# An antibody Fv against a helical DUF2767 protein

## The starting interface

The starting design was an antibody Fv set against a largely helical surface of a DUF2767 family protein from Enterobacterales. All structures and binding outcomes described here came from computation, and none from experiment.

Target: MQPKEEYQALYDDVCRVIGRAVVMLKESGQPITEQTLRLMLQIHNEQTKDLYLTKIYTTAKRVVG

Starting design: VH: QVQLVQSGAEVKKPGSSVKVSCKASGGSFNSYFLSWVRQAPGQGLEWMGWIIPGYGFTNYAQKFQGRVIITADESSNTAYMELNSLKSEDTAVYYCAKRGYDDDDDDDDDDYWESYIWGQGTMVTVSS VL: DIVLTQTPLSLPVSLGDQASISCRSSQSLQDLFGDTDLHWYLQKPGQSPKLLIYKVSNRASGVPDRFSGSGSGTDFTLKISRVEAEDLGVYFCSQEDFSEILTFGAGTKLELK

Computed backbone of the complex, before any changes:
Amino acid sequence: MQPKEEYQALYDDVCRVIGRAVVMLKESGQPITEQTLRLMLQIHNEQTKDLYLTKIYTTAKRVVG
Amino acid sequence: QVQLVQSGAEVKKPGSSVKVSCKASGGSFNSYFLSWVRQAPGQGLEWMGWIIPGYGFTNYAQKFQGRVIITADESSNTAYMELNSLKSEDTAVYYCAKRGYDDDDDDDDDDYWESYIWGQGTMVTVSS
Amino acid sequence: DIVLTQTPLSLPVSLGDQASISCRSSQSLQDLFGDTDLHWYLQKPGQSPKLLIYKVSNRASGVPDRFSGSGSGTDFTLKISRVEAEDLGVYFCSQEDFSEILTFGAGTKLELK
Repeated sequence: MQPKEEYQALYDDVCRVIGRAVVMLKESGQPITEQTLRLMLQIHNEQTKDLYLTKIYTTAKRVVG
Repeated sequence: QVQLVQSGAEVKKPGSSVKVSCKASGGSFNSYFLSWVRQAPGQGLEWMGWIIPGYGFTNYAQKFQGRVIITADESSNTAYMELNSLKSEDTAVYYCAKRGYDDDDDDDDDDYWESYIWGQGTMVTVSS
Repeated sequence: DIVLTQTPLSLPVSLGDQASISCRSSQSLQDLFGDTDLHWYLQKPGQSPKLLIYKVSNRASGVPDRFSGSGSGTDFTLKISRVEAEDLGVYFCSQEDFSEILTFGAGTKLELK
């Protein structure tokens, strides 16, 4: 994978996990804020040992706050 | 490894409530989704809701909204499902289920986070 | 709302037969990363469900290789190449969506003729 394609794939995955966090917050009746988004992304990050997914969740947390 | 042990069978009258416990040992209890699923005699499995222990976030199936309360006690690694206003149709085996894995830190079984570990089930019988 | 439709609901077999069970979903089960969270369980009388196959085709630890899973999109199949007595029971397909909401097929009872 070339560097441009790798950056696009990472960006897409970051957007996907942020979107999932928003949906789950709404379904659980929680407000959607910088703090709740970071918390939900951390909760999802704790469910995996996959290094790539950890990178995605860590990057997503930085993007939202 | 994660193990889920549920409270014993209960017999209840219509209109009463039941509270079933699910104690987890091993693994990360607080940050992982724990679901409650029930199975009426001779019927399929029906999701009731989940909790993220430690954070208290819950999501309930619409059918049970207003009647079910799922809670967790971090200090005892125990989740609870309370079902109110019981009817005969609530007679079922109630299961807790959690994403789990074989916690062998020196091997390659990380993908087991994608599997669910089930409690042994709690029979709740509602009869007049 | 995702619906999983299993066929057949009852599958009478003789020991040594091949068995095939279908699970069809009302919409694609592909998750955010292209994985498919479709799983198969066996439930024996009086027991909790036991995982057989996870993510379409991966056998759980200790599951004999006579069990295989396949499929994509909305159509999924569990096959047992040679049914043994210990394989009798009710088979469920299941999925979780990206919000961790679980849905289950109605089950297929594998039983002796």

Binder residues carry the prefix H: (heavy) or L: (light) and are numbered sequentially along each chain; unprefixed residues belong to the target.

The heavy chain covered M24, L39, M40 and I43 with H:F33 of CDR-H1 and H:W50, H:I52, H:Y55 and H:F57 of CDR-H2, while CDR-H1 and CDR-H3 reached the polar edge at E46, Q47 and K49. In CDR-L1, L:L32 lay against R16 and R20, and L:F33 against D13, V17 and L53. CDR-L3 engaged R20 through L:F98 and a salt bridge from L:E100, and E27 through L:S99. Each new design was built on the best so far, called the baseline, and compared with it.

## CDR-H1 and the light-chain contacts

Design 1 combined H:S31T, H:D105Y and L:A60L, which together were predicted to be harmless. Threonine kept the serine's hydrogen bond to E46 and added packing there. The CDR-H3 tyrosine rested on K49, which the aspartate had only grazed, and position 60 in CDR-L2 stayed clear of the target. The extra packing brought no evident benefit, and the baseline stood.

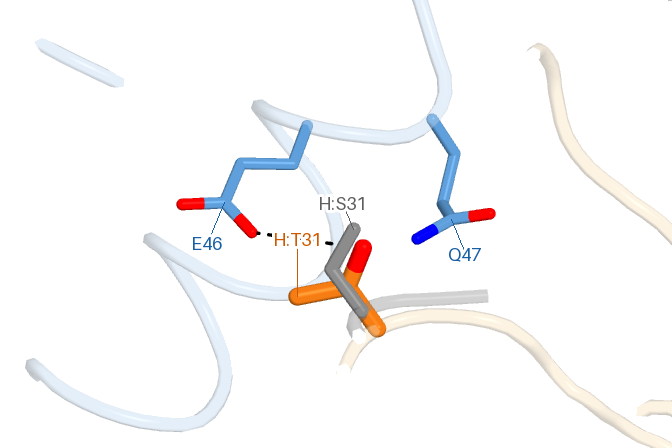
H:S31T beside E46 and Q47, with the old side chain gray, the new one orange and target residues blue. The close-ups each come from a single predicted structure, whose polar contacts are dashed; a bond that most other predictions lack is treated as absent in the text.

With H:Y32F, H:N59D and L:F33I, design 2 left predicted affinity about level and was not adopted. Phenylalanine added E46 to the tyrosine's contact with Q47, but the CDR-H2 aspartate put a negative charge near E27, and isoleucine kept D13 and L53 while losing V17. Gains and losses may have cancelled.

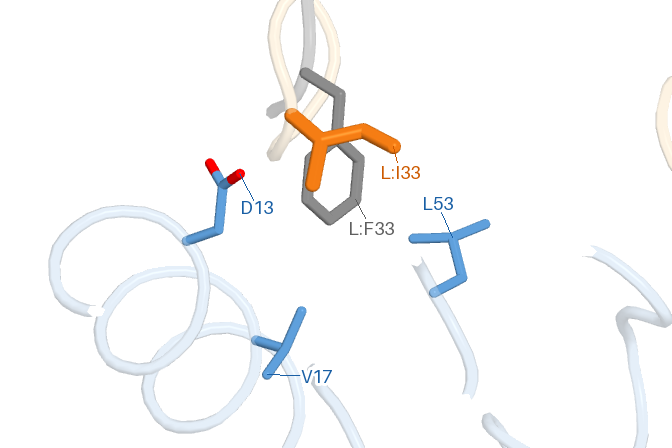
L:F33I with D13, V17 and L53.

Design 3 carried H:F33E, H:I52L and L:F33K, and underperformed severely in silico. No reliable pose emerged. Both phenylalanines had covered hydrophobic residues, M24 for the heavy chain and V17 and L53 for the light, where charged replacements would probably be costly to bury.

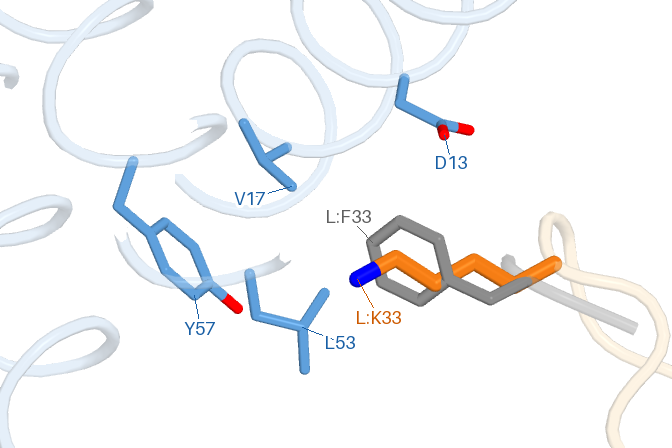
L:F33K laid onto the earlier pose, with D13, V17, L53 and Y57.

For H:I52P, L:L32F and L:F98Y in design 4, the predicted effect was negative. The complex could not be placed with confidence. Proline may have distorted CDR-H2 where isoleucine had met M40 and I43, or the larger light-chain side chains may have crowded R20.

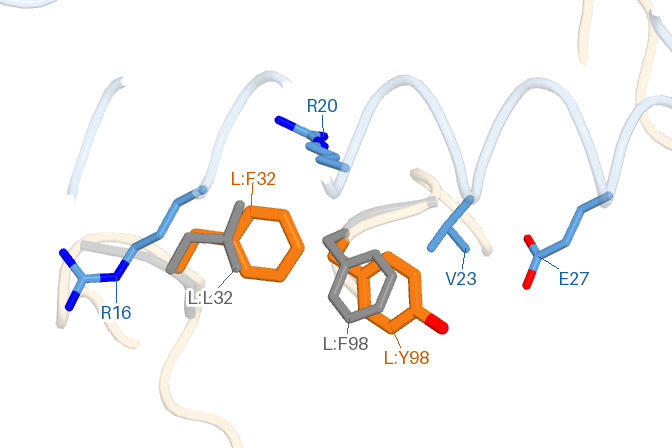
L:F98Y and L:L32F with R16, R20, V23 and E27.

Predicted affinity fell sharply in design 5, which introduced L:F33M, L:F98Y and L:S99G. The binding mode was again uncertain. Glycine lacked the hydroxyl that had bonded to E27, and methionine replaced a rigid ring over V17 and L53 with a flexible chain; either could have contributed.

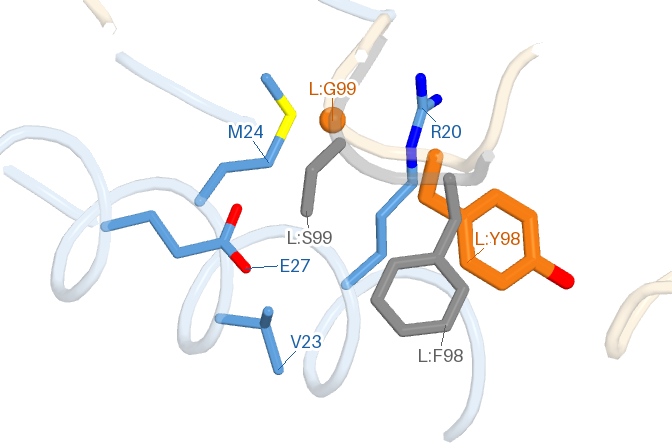
L:F98Y and L:S99G laid onto the earlier pose, with R20, V23, M24 and E27.

Design 6, with H:Y32H, L:L32I and L:F98D, outperformed the baseline in silico by a wide margin. Histidine hydrogen-bonded to the E46 backbone, whereas tyrosine had packed against Q47. Isoleucine retained R16 and R20 and also reached V17. Aspartate gave up the phenylalanine's contact with V23 but preserved the backbone hydrogen bond to R20, and its charge plausibly suited this arginine-rich face. Their separate contributions were unresolved, and all three were carried forward in the new baseline.

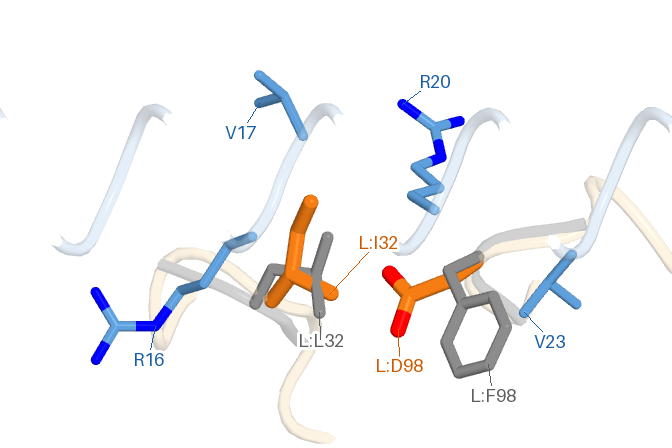
L:L32I and L:F98D with R16, V17, R20 and V23.

## CDR-H2 and the neighbouring loops

Design 7 introduced H:I52T, H:Y55M and L:S99Y, a set predicted to be very harmful. Threonine lost M40, although methionine kept the contacts with L39 and I43. The new tyrosine exchanged the E27 hydrogen bond for packing on R20, V23 and M24. The pose moved, perhaps to accommodate that ring, and the hydrogen bonds from H:S31 and L:D98 disappeared.

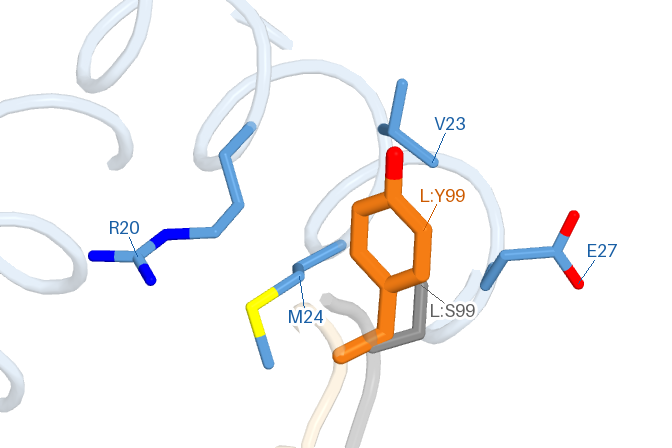
L:S99Y with R20, V23, M24 and E27.

In design 8, H:S31G, H:D102S and L:F33W had a strongly negative predicted effect. Glycine kept the backbone bond to Q47 but lost both packing and hydrogen bonding with E46, and the CDR-H3 serine lost a marginal contact with K49. Tryptophan touched D13 as well as V17 and L53, yet neighbouring L:I32 left V17, suggesting crowding. A new bond from H:Y55 to E46 evidently did not compensate.

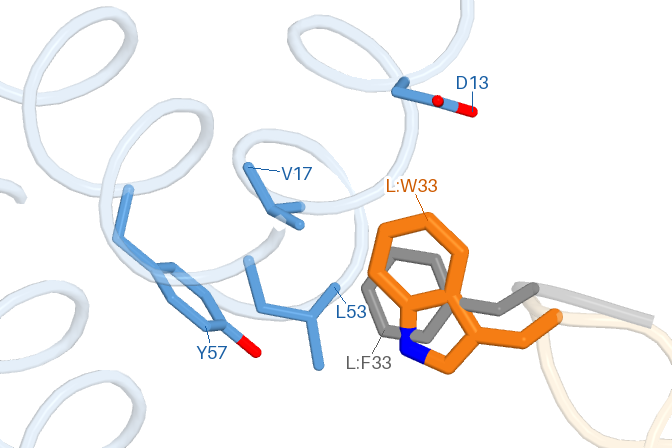
L:F33W with D13, V17, L53 and Y57.

H:D106T, L:F33N and L:S99A made up design 9, and predicted affinity dropped steeply. There was no dependable pose to inspect. The CDR-H3 aspartate had only brushed K49, so the likelier causes were a polar amide over V17 and L53 and the missing hydroxyl at E27.

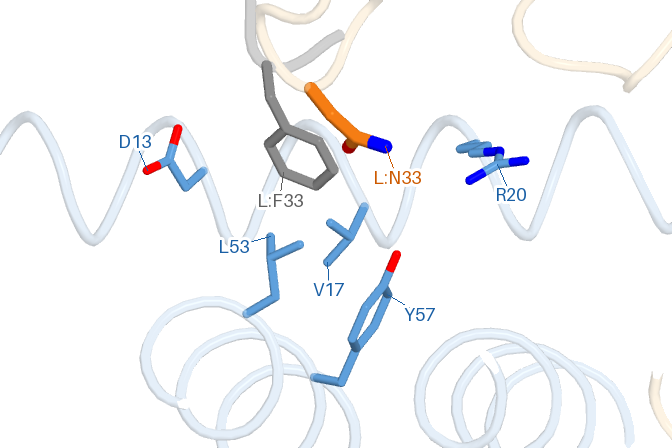
L:F33N with D13, V17, R20, L53 and Y57.

Design 10 joined H:S31G, H:F57L and L:F33L, and fell far short of the baseline in silico. Its placement was unresolved. The substitutions removed the serine's hydroxyl at E46 and two rings, one spanning Q30, L39, M40 and I43 and the other covering V17 and L53. None could be blamed individually.

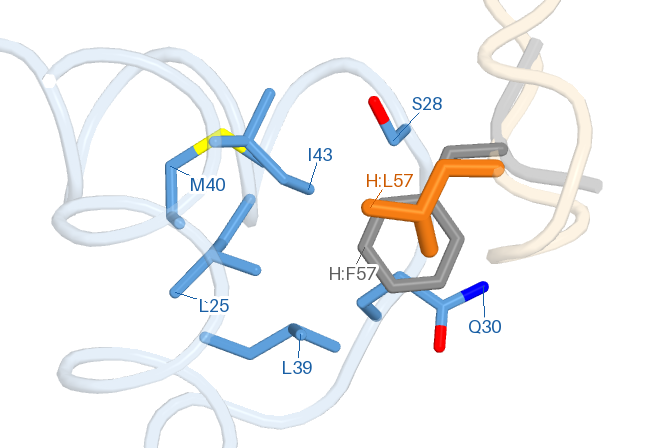
H:F57L with L25, S28, Q30, L39, M40 and I43.

The substitutions of design 11, H:Y55E, H:R99Q and L:S99Y, were predicted to be highly harmful, and no convincing complex formed. Glutamate would have brought charge to the hydrophobic L39 and I43, near the acidic E46, while L:S99Y again removed the serine that bonded to E27. The CDR-H3 arginine had made only fleeting contact with Q47.

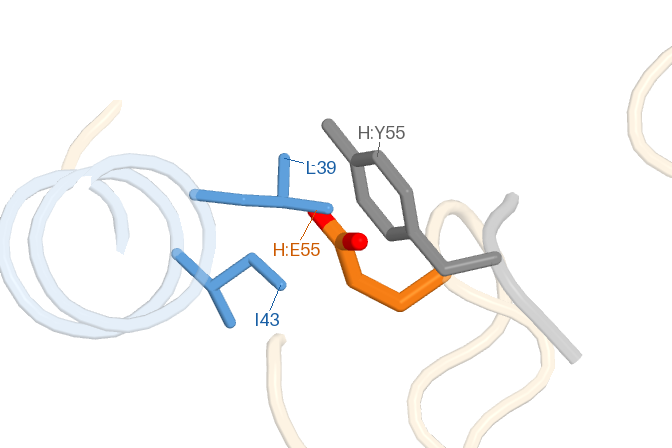
H:Y55E laid onto the earlier pose, with L39 and I43.

Design 12 brought together H:F57I, H:D102Y and H:S115G, and predicted affinity rose. Of the phenylalanine's four partners, isoleucine kept only M40, and neither new CDR-H3 residue touched the target steadily. H:Y55 gained a hydrogen bond to E46 as H:S31 lost its own, while H:F33 left H44 and H:I52 left M40. These contacts did not readily explain the gain, which may have involved loop conformation. This design became the baseline, retaining all three substitutions.

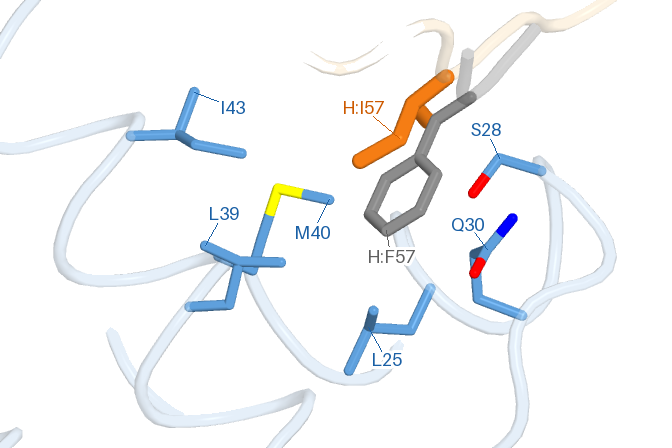
H:F57I with L25, S28, Q30, L39, M40 and I43.

With H:Y55H, H:N59Q and H:D103N, design 13 underperformed badly in silico. The shorter histidine held L39 but lost I43 and the bond to E46, a plausible source of the decline. Glutamine still lay against E27, and the CDR-H3 asparagine lost a faint contact with K49. The Fv settled differently, separating H:S31 from E46 and Q47 despite some new contacts elsewhere.

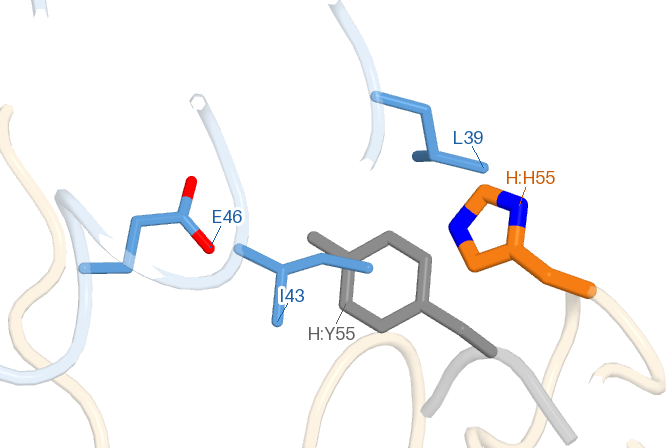
H:Y55H with L39, I43 and E46.

## The E46–K49 edge and the R20 face

Design 14 contained H:S31R, H:Y101L and H:W113F, and the predicted effect was negative. Arginine reproduced the serine's contacts with E46 and Q47. In CDR-H3, however, leucine lost the packing and hydrogen bond that H:Y101 had made with K49, which probably mattered. Phenylalanine lost the tryptophan's light touch on Q47, and H:H32 also parted from that residue.

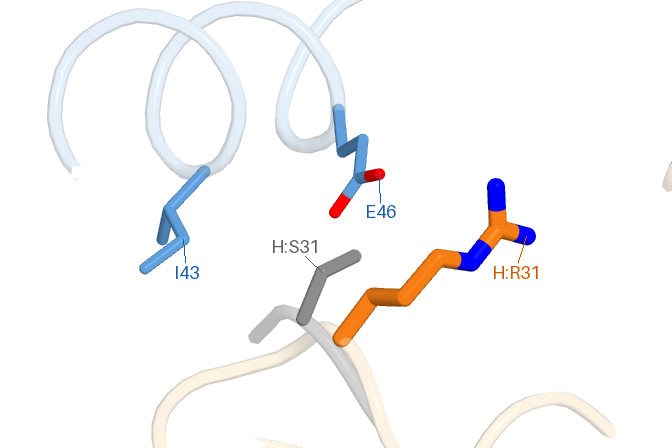
H:S31R with I43 and E46.

Predicted affinity fell heavily with H:H32S, H:F33M and H:Y55K in design 15, which yielded no trustworthy pose. Three rings that had covered Q47, M24, L39 and I43 were removed at once. Lysine might have paired with E46, but would have been a poor match for the hydrophobic surface beside it.

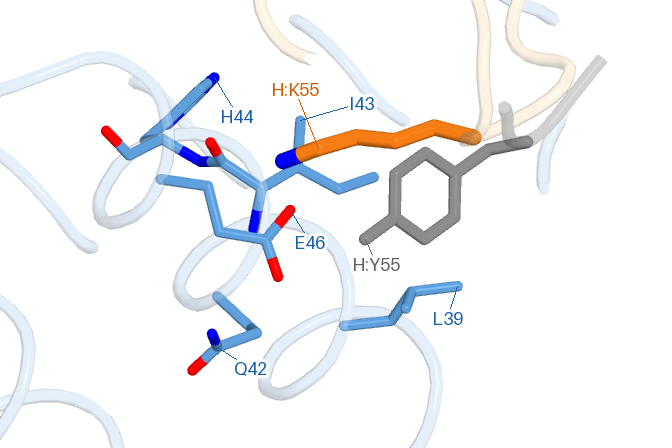
H:Y55K laid onto the earlier pose, with L39, Q42, I43, H44 and E46.

In design 16, H:S31R, L:I32Q and L:D98Y were together predicted to be severely harmful. Arginine now formed a salt bridge with E46 in place of the serine's contacts. Glutamine, however, kept only R16, losing V17 and R20, and tyrosine retained the aspartate's contacts with R20 but not its charge. This reversal at two positions changed in design 6 suggested that hydrophobic packing, negative charge or both mattered near R20.

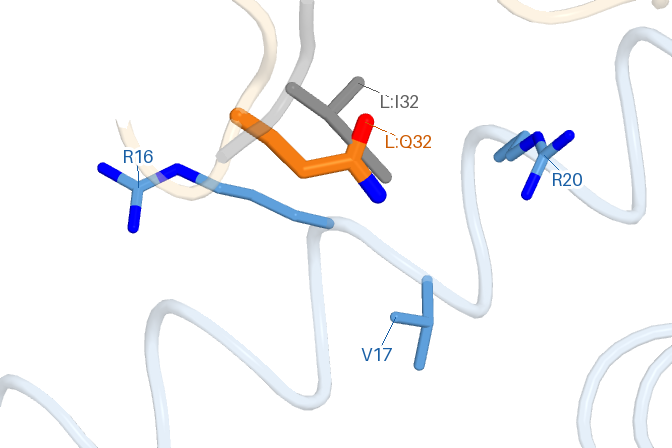
L:I32Q with R16, V17 and R20.

Design 17 combined H:S31D, H:Y55I and L:S99E, with a markedly negative predicted effect. The models gave no clear binding mode. The new carboxylates replaced serines facing E46 and E27, where repulsion would be expected, and isoleucine could not supply the tyrosine's hydrogen bond to E46.

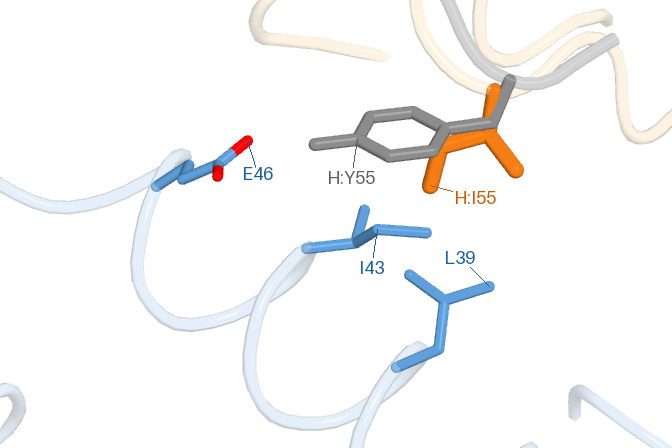
H:Y55I laid onto the earlier pose, with L39, I43 and E46.

Design 18, with H:D111S, L:F33L and L:S99F, greatly underperformed in silico. Position 111 in CDR-H3 had no steady contact before or after. Leucine kept D13 but lost V17 and L53, and phenylalanine traded the E27 bond for packing on R20, V23 and M24. As in design 7, a ring at this position accompanied a displaced pose, which here lacked the bond from H:Y55 to E46.

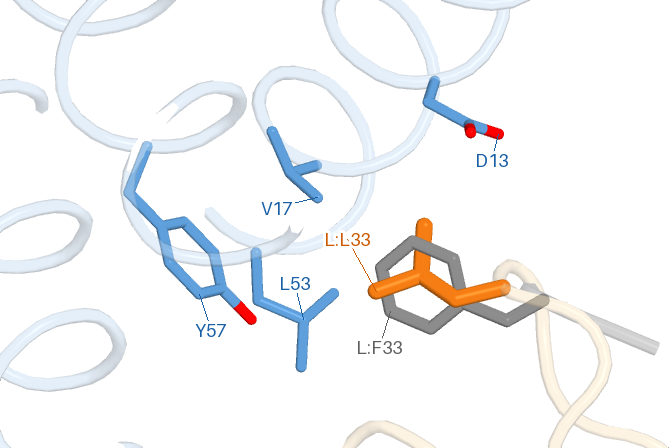
L:F33L with D13, V17, L53 and Y57.

## What the target wants from a binder

Design 12 was the best overall, with a confidently modelled interface and predicted affinity far above the start. It carried H:Y32H, H:F57I, H:D102Y, H:S115G, L:L32I and L:F98D.

Its sequence: VH: QVQLVQSGAEVKKPGSSVKVSCKASGGSFNSHFLSWVRQAPGQGLEWMGWIIPGYGITNYAQKFQGRVIITADESSNTAYMELNSLKSEDTAVYYCAKRGYYDDDDDDDDDYWEGYIWGQGTMVTVSS VL: DIVLTQTPLSLPVSLGDQASISCRSSQSLQDIFGDTDLHWYLQKPGQSPKLLIYKVSNRASGVPDRFSGSGSGTDFTLKISRVEAEDLGVYFCSQEDDSEILTFGAGTKLELK

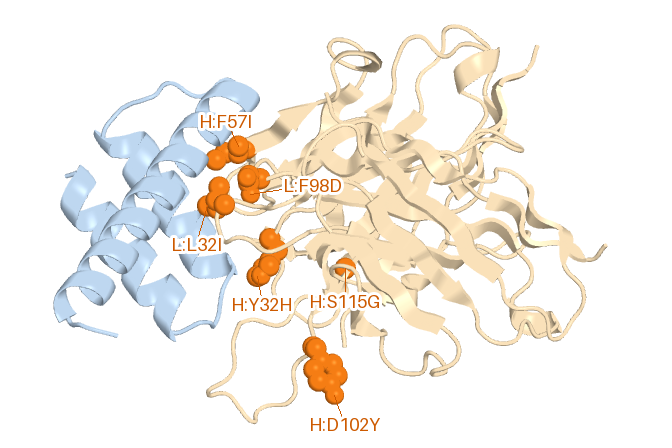
The final complex, with the target pale blue, the binder pale orange and side chains differing from the start as orange spheres.

Because substitutions came in groups, preferences at single positions remain inferences. On the heavy chain, the predictions favored hydrophobic cover for M24, L39, M40 and I43, supplied by H:F33, H:W50, H:I52, H:Y55 and H:I57. The polar edge suited side chains able both to pack and to hydrogen-bond: H:Y55 at E46 and H:Y101 at K49, with H:S31 and H:H32 holding Q47.

On the light chain, they favored a branched hydrophobic residue at L:I32, an acidic one at L:D98 beside R20, and a small hydroxyl at L:S99 for E27. Phenylalanine suited L:F33 over V17 and L53, where only isoleucine appeared as a replacement without a predicted loss. Every design that replaced H:Y55 or L:S99 fared much worse. The predictions argued against charged or polar groups on the hydrophobic patches, carboxylates facing E27 or E46, and bulky rings that add contacts at the expense of the E27 hydrogen bond.